Target, a DZANK-type domain-containing protein from a Chloroflexota bacterium: MQTCTICNALSPDTATHCVNCQSDLREYSSTSVALKRFRSNPRVKYVRITVAHNCCPACREREGAYSKDDAPRLPVEGCSSQHGCRCFYQPFLEDLYP

Starting binder, a nanobody: QVQLVESGGGLVQAGDSLRLSCAASGRTSRYYYMGWFRQALGKEREFVAVIYMGSGSTYYTDSVKGRFTISRDNAKNTVYLQMNSLKPEDTAVYYCARAKLFIRDGYEPEFKYDYWGQGTQVTVSS

At the outset, the binder's CDR1 and CDR2 loops meet a patch around the target's helical residues Glu61, Arg62 and Asp70. CDR3 lies against target strands bearing Tyr46, Arg48, Ala65, Tyr66 and Phe92. Numbering is sequential along each chain, with no antibody scheme.

All structures and binding effects here are computed predictions, not measurements. Each mutant is made from the working design, the best so far, and compared with it.

## Mutant 1

Binder Ser29 hydrogen-bonds to target Glu61, and binder Ser57 to target Asp70. Binder Tyr31 rests against target Glu61, Arg62 and Pro72, hydrogen-bonding to the arginine. Does S29T/Y31I/S57L do anything to binding at all?

Result: Yes, it is predicted to weaken it. No reliable pose emerges. Losing the hydroxyls at 31 and 57 may be the cost, but no mutation can be singled out.

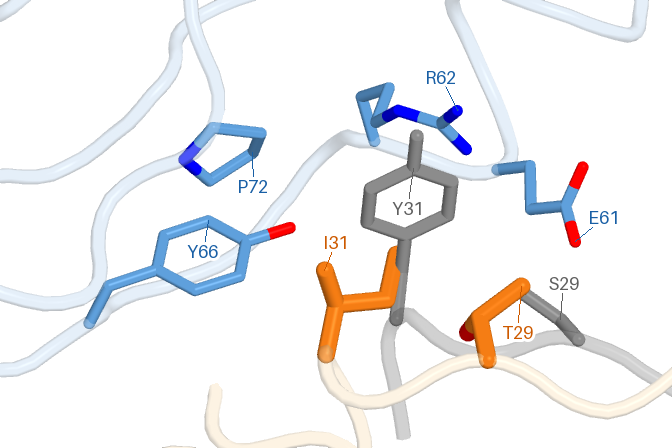
Y31I and S29T by target Glu61, Arg62, Tyr66 and Pro72, with old side chains gray, new ones orange and target residues blue. Only one of the repeated predictions is pictured each time, with dashes for its possible hydrogen bonds; only those that persist from model to model count as bonds in the text.

## Mutant 2

Binder Leu101 contacts target Tyr46, Ala65 and Tyr66, and binder Pro109 also leans on that Tyr46. With binder Tyr31, the partner of target Arg62, changing too, does Y31Q/L101W/P109Y leave the target bound more firmly?

Result: No, less firmly, by prediction. The binder's placement is uncertain, and two bulky rings may crowd target Tyr46.

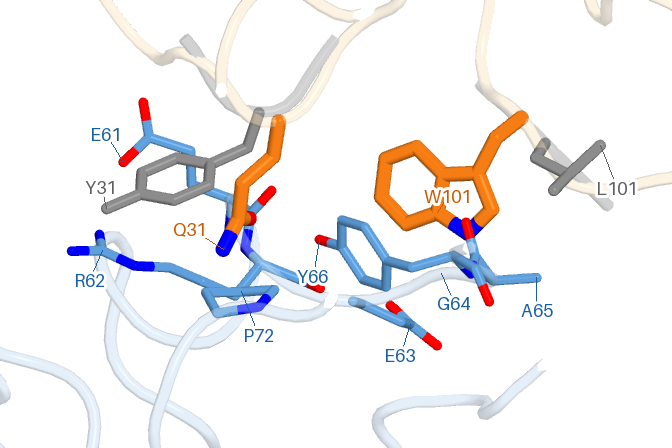
L101W and Y31Q, laid onto the earlier pose, near target Glu61 through Tyr66 and Pro72.

## Mutant 3

Binder Tyr52 sits against target Tyr66 and Asp70, while binder Phe102 and Gly106 graze target Ala65 and Tyr97, respectively. Were the binder to carry Y52S/F102Y/G106A, how would it fare?

Result: Likely worse than the working design, as modelled. The new contacts are unresolved, but serine may be too small to replace the ring's packing.

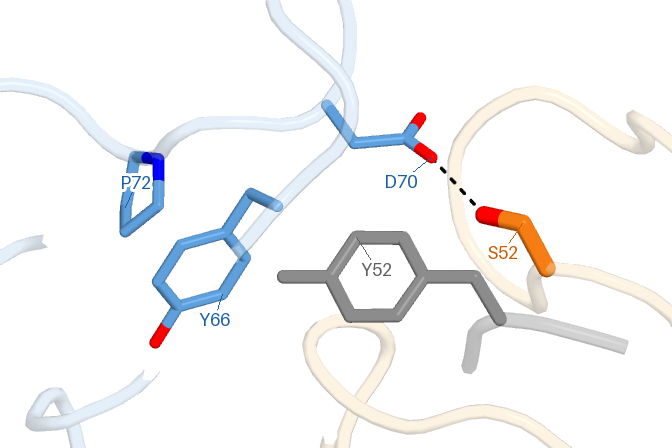
Y52S beside target Tyr66, Asp70 and Pro72.

## Mutant 4

Binder Tyr52 meets target Tyr66 and Asp70, and binder Ile103 meets target Tyr46, Ala65 and Phe92. Binder Asp114 has no lasting target contact. Is Y52N/I103S/D114K bad news for binding?

Result: Yes, the prediction is bad news. No dependable pose appears. Putting polar serine against a hydrophobic patch is one plausible cause.

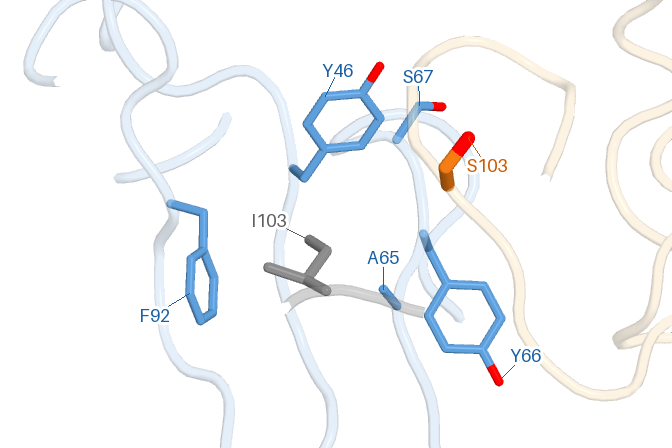
I103S, laid onto the earlier pose, near target Tyr46, Ala65 and Phe92.

## Mutant 5

Tyr107 and Phe111, in the binder's CDR3, make no consistent contact with the target. After Y107H/F111W, how well does it bind?

Result: Probably less well than before, the modelling suggests. The pose is uncertain, and the old contacts do not explain the loss.

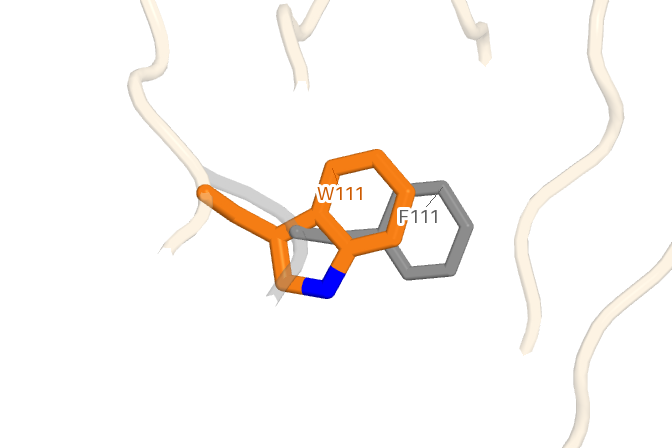
F111W, with no target residue close enough to draw.

## Mutant 6

Binder Leu101 nestles against target Tyr46, Ala65 and Tyr66. Binder Asp105 brushes target Arg48 and Phe92, and binder Arg27 has no stable target partner. Would R27Y/L101S/D105L leave the nanobody binding any differently?

Result: Yes, it is expected to bind more weakly. No clear pose results. Serine at 101 could keep the backbone hydrogen bond to target Ala65, but probably sacrifices nonpolar packing.

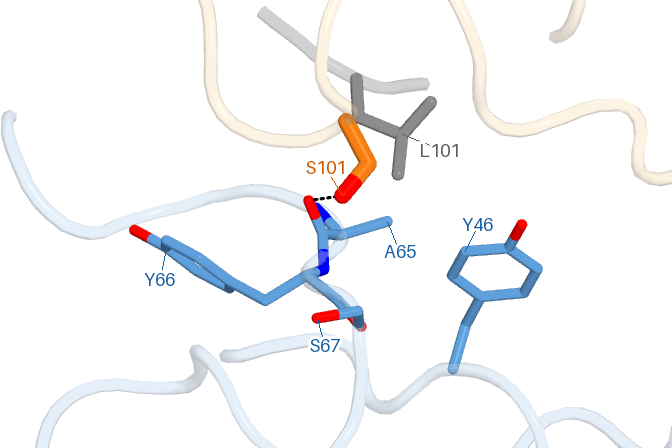
L101S beside target Tyr46, Ala65, Tyr66 and Ser67.

## Mutant 7

Tyr52, in the binder's CDR2, lies against target Tyr66 and Asp70. Does Y52L alone do anything to binding?

Result: Yes, it strengthens predicted binding, and this becomes the working design. Leu52 keeps only the contact with target Asp70, so the ring appears dispensable. Leucine may offer nonpolar bulk that serine and asparagine lack, though those came with other mutations.

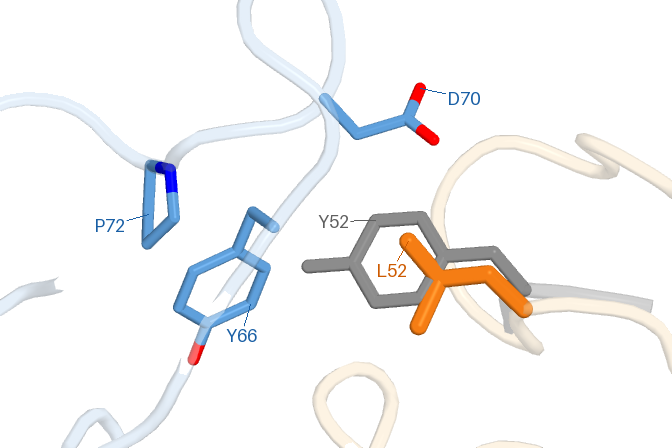
Y52L beside target Tyr66, Asp70 and Pro72.

## Mutant 8

Binder Phe111 still has no lasting hold on the target. Does F111W alone leave the target bound more firmly?

Result: No, far less firmly in the prediction. The binder cannot be placed reliably. The larger ring might disturb CDR3 in this setting, but the contacts offer no explanation.

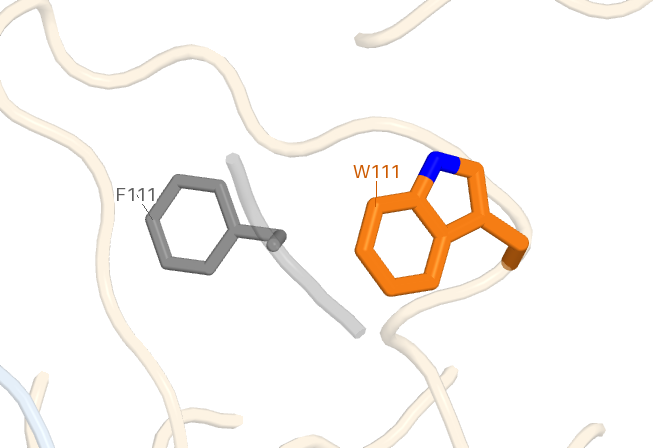
F111W, laid onto the earlier pose, with no target residue near enough to draw.

## Mutant 9

Binder Tyr59 skims target Tyr46 and Ser67, and binder Phe102 skims target Ala65. Were the binder to carry Y59M/F102M, how would it fare?

Result: Likely better, as computed, and both mutations join the working design. Met59 just reaches target Tyr46, and Met102 target Gly64. Flexible chains may settle more easily than rings, though such light contacts explain little.

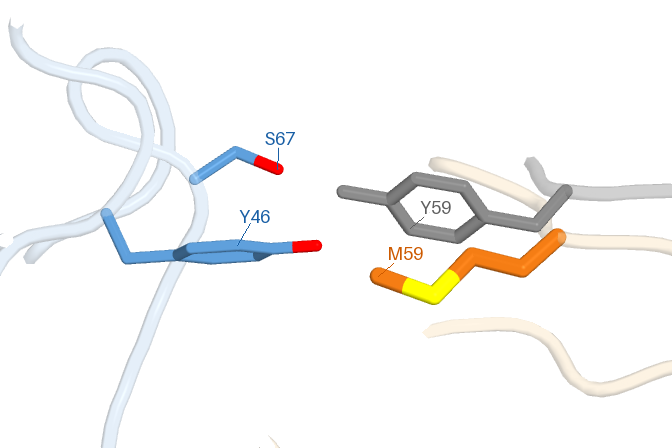
Y59M beside target Tyr46 and Ser67.

## Mutant 10

Binder Tyr107 now grazes Leu96 in the target's C-terminal loop. Is Y107W bad news for binding?

Result: Yes, predicted binding falls. Trp107 finds no regular target contact, so its extra bulk seems to buy nothing.

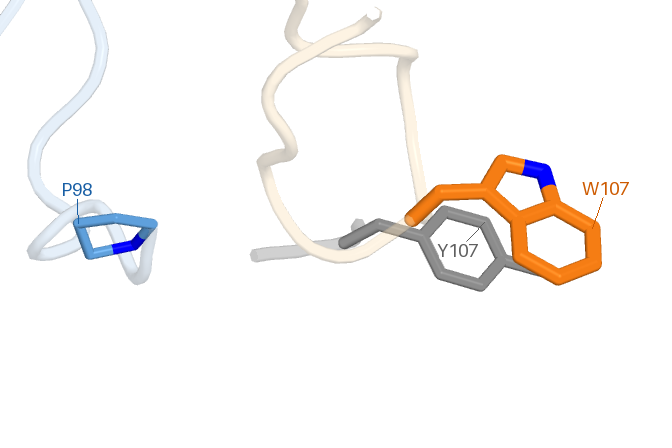
Y107W with target Pro98.

## Mutant 11

Binder Lys100 hydrogen-bonds to target Tyr66 and the backbone of target Glu61 and Glu63. Binder Pro109 rests on target Tyr46, while binder Tyr33 has no consistent contact. After Y33F/K100R/P109V, how well does the nanobody bind?

Result: Probably far less well, according to the model. No trustworthy pose remains. Arginine keeps the charge but may not fit lysine's hydrogen-bond geometry, and the other mutations could also contribute.

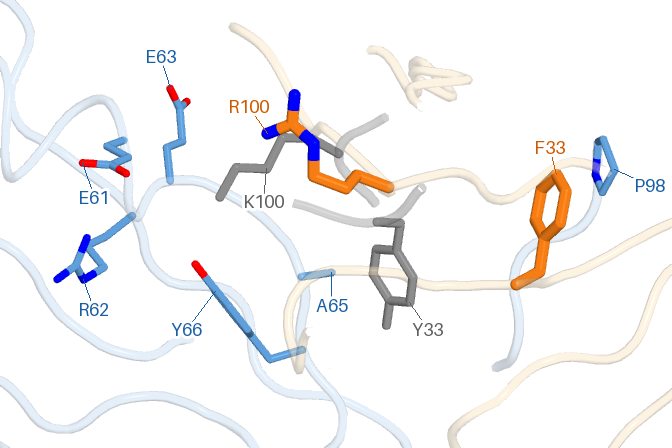
K100R and Y33F with target Glu61, Glu63, Tyr66 and Pro98.

## Mutant 12

Binder Asp105 now forms a salt bridge with target Arg48. Binder Pro109 touches target Tyr46, and binder Phe111 remains unengaged. Would D105S/P109L/F111W leave the nanobody binding any differently?

Result: Yes, more strongly by prediction, and all three are carried forward. The pose shifts. Leu109 spans target Tyr46, Ala65 and Phe92. Trp111 lies against target Leu96, Tyr97 and Pro98, hydrogen-bonding to that leucine's backbone. Binder Met102 gains packing with target Glu63.

Ser105 gives up the salt bridge, and binder Lys100 loses its bond to target Tyr66. Binder Ile103 leaves target Ala65 and trades its backbone hydrogen bond to target Arg48 for packing against it.

The added hydrophobic contact plausibly outweighs these losses. Since F111W alone fares badly in an earlier design, its fit probably depends on the surrounding mutations.

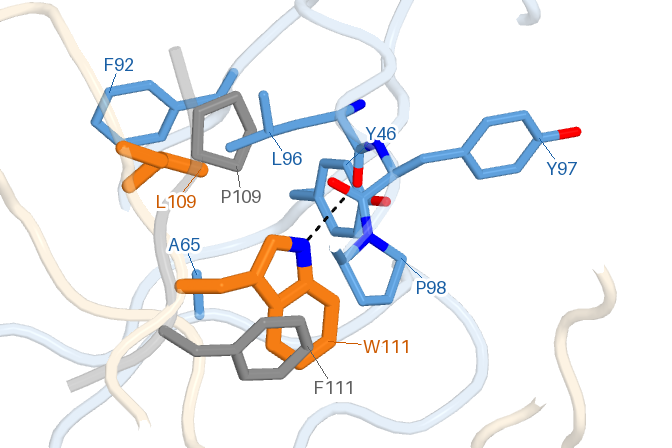
P109L and F111W with target Tyr46, Ala65, Phe92, Leu96, Tyr97 and Pro98.

## Mutant 13

Binder Leu101 contacts target Tyr46 and Ala65, sharing a backbone hydrogen bond with the alanine. Does L101V leave the target bound more firmly?

Result: Yes, more firmly as modelled, and the mutation is kept. Val101 preserves those contacts, and binder Ser29 regains packing against target Glu61. Compact, β-branched valine may suit pairing with a strand while staying hydrophobic.

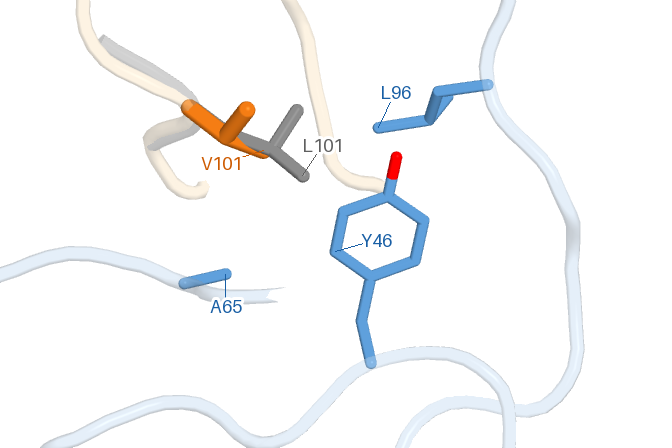
L101V beside target Tyr46, Ala65 and Leu96.

## Mutant 14

Binder Lys100 donates hydrogen bonds to the backbone of target Glu61 and Glu63. Were the binder to carry K100Y, how would it fare?

Result: Likely far worse, in the prediction. The pose becomes uncertain. A rigid, neutral ring probably cannot stand in for an ammonium group that reaches backbone carbonyls.

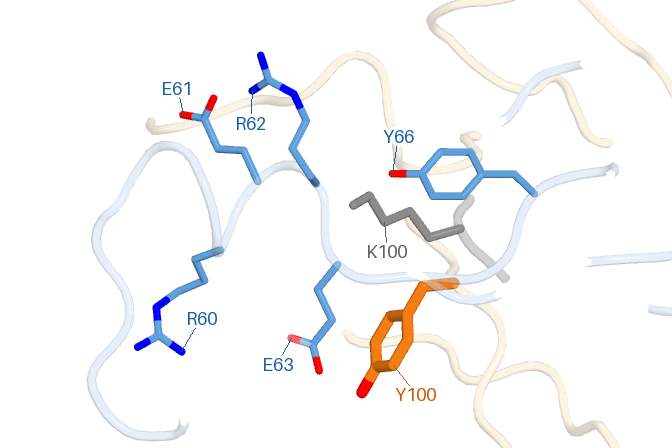
K100Y near target Arg60 through Glu63 and Tyr66.

## Mutant 15

Binder Tyr33 lightly touches target Ser67, and binder Ser57 hydrogen-bonds to target Asp70. Is Y33V/S57K bad news for binding?

Result: Yes, predicted binding drops sharply. No convincing pose forms. Despite its complementary charge, lysine may be too long to replace serine here, though losing the ring at 33 could matter too.

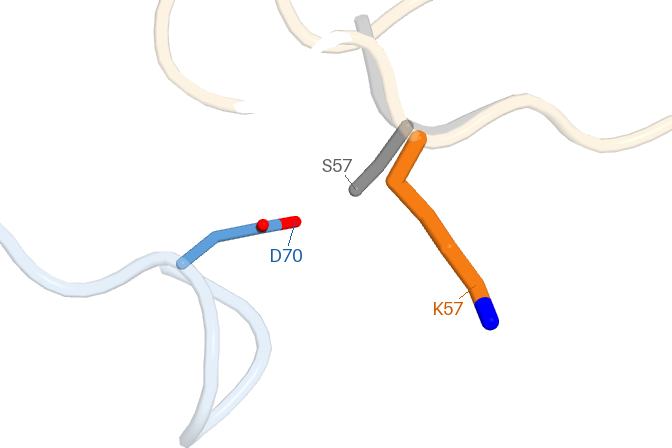
S57K, laid onto the earlier pose, beside target Asp70.

## Mutant 16

Binder Ile103 presses against target Arg48. After I103G, how well does the nanobody bind?

Result: It is expected to bind far less well. Its placement is unresolved. Glycine removes the side chain and may also loosen CDR3.

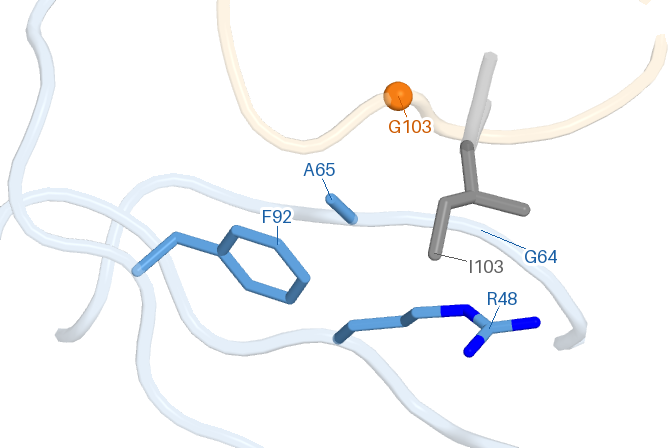
I103G, laid onto the earlier pose, near target Arg48, Gly64, Ala65 and Phe92.

## Mutant 17

Binder Tyr107 now makes glancing contact with target Phe92. Would Y107F leave the nanobody binding any differently?

Result: No, predicted binding is essentially unchanged, and the working design keeps tyrosine. Phe107 makes the same faint contact, suggesting that the hydroxyl adds little.

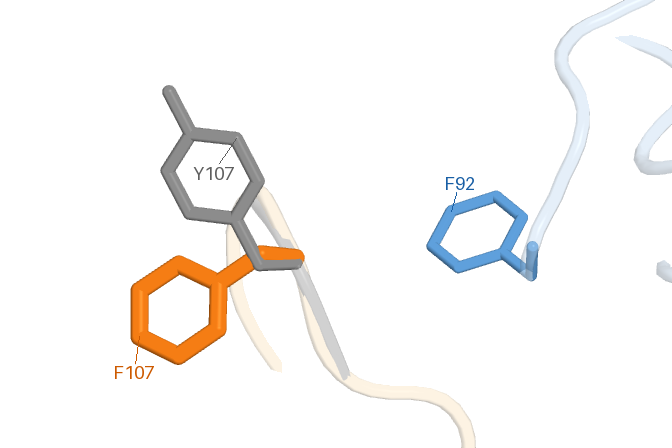
Y107F beside target Phe92.

## The final design

The best design is mutant 13, which carries Y52L/Y59M/L101V/F102M/D105S/P109L/F111W. Its predicted binding is far better than the starting binder's, and its interface is modelled with confidence.

Final sequence: QVQLVESGGGLVQAGDSLRLSCAASGRTSRYYYMGWFRQALGKEREFVAVILMGSGSTMYTDSVKGRFTISRDNAKNTVYLQMNSLKPEDTAVYYCARAKVMIRSGYELEWKYDYWGQGTQVTVSS

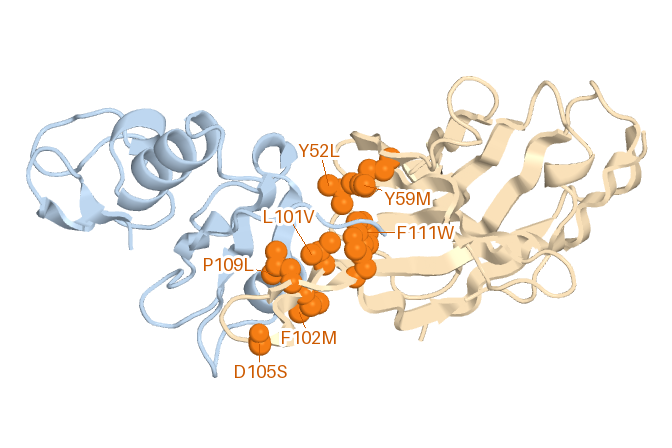
The final complex, target pale blue and binder pale orange, with side chains that differ from the start as orange spheres.

## What this target wants

Around target Glu61, Arg62 and Asp70, the predictions favor keeping the binder's hydrogen-bonding Ser29, Tyr31, Ser55 and Ser57, with leucine at 52. They also favor binder Lys100 for reaching the target's backbone.

Against the target's strands, they favor aliphatic side chains: binder Val101 and Leu109 on target Tyr46 and Ala65, and binder Ile103 on target Arg48. Methionines at binder 59 and 102 are favored as a pair. The target's C-terminal loop is held by binder Trp111 and Met59 with framework Phe47 and Thr61, although the tryptophan appears in an improved design only alongside Ser105 and Leu109.

The clearest things to avoid in the binder are tyrosine at 100, glycine at 103 and tryptophan at 107. Combined mutations suggest, less certainly, avoiding small polar residues at 52, 101 and 103, bulky ones at 57 and 101, and loss of the ring at 31.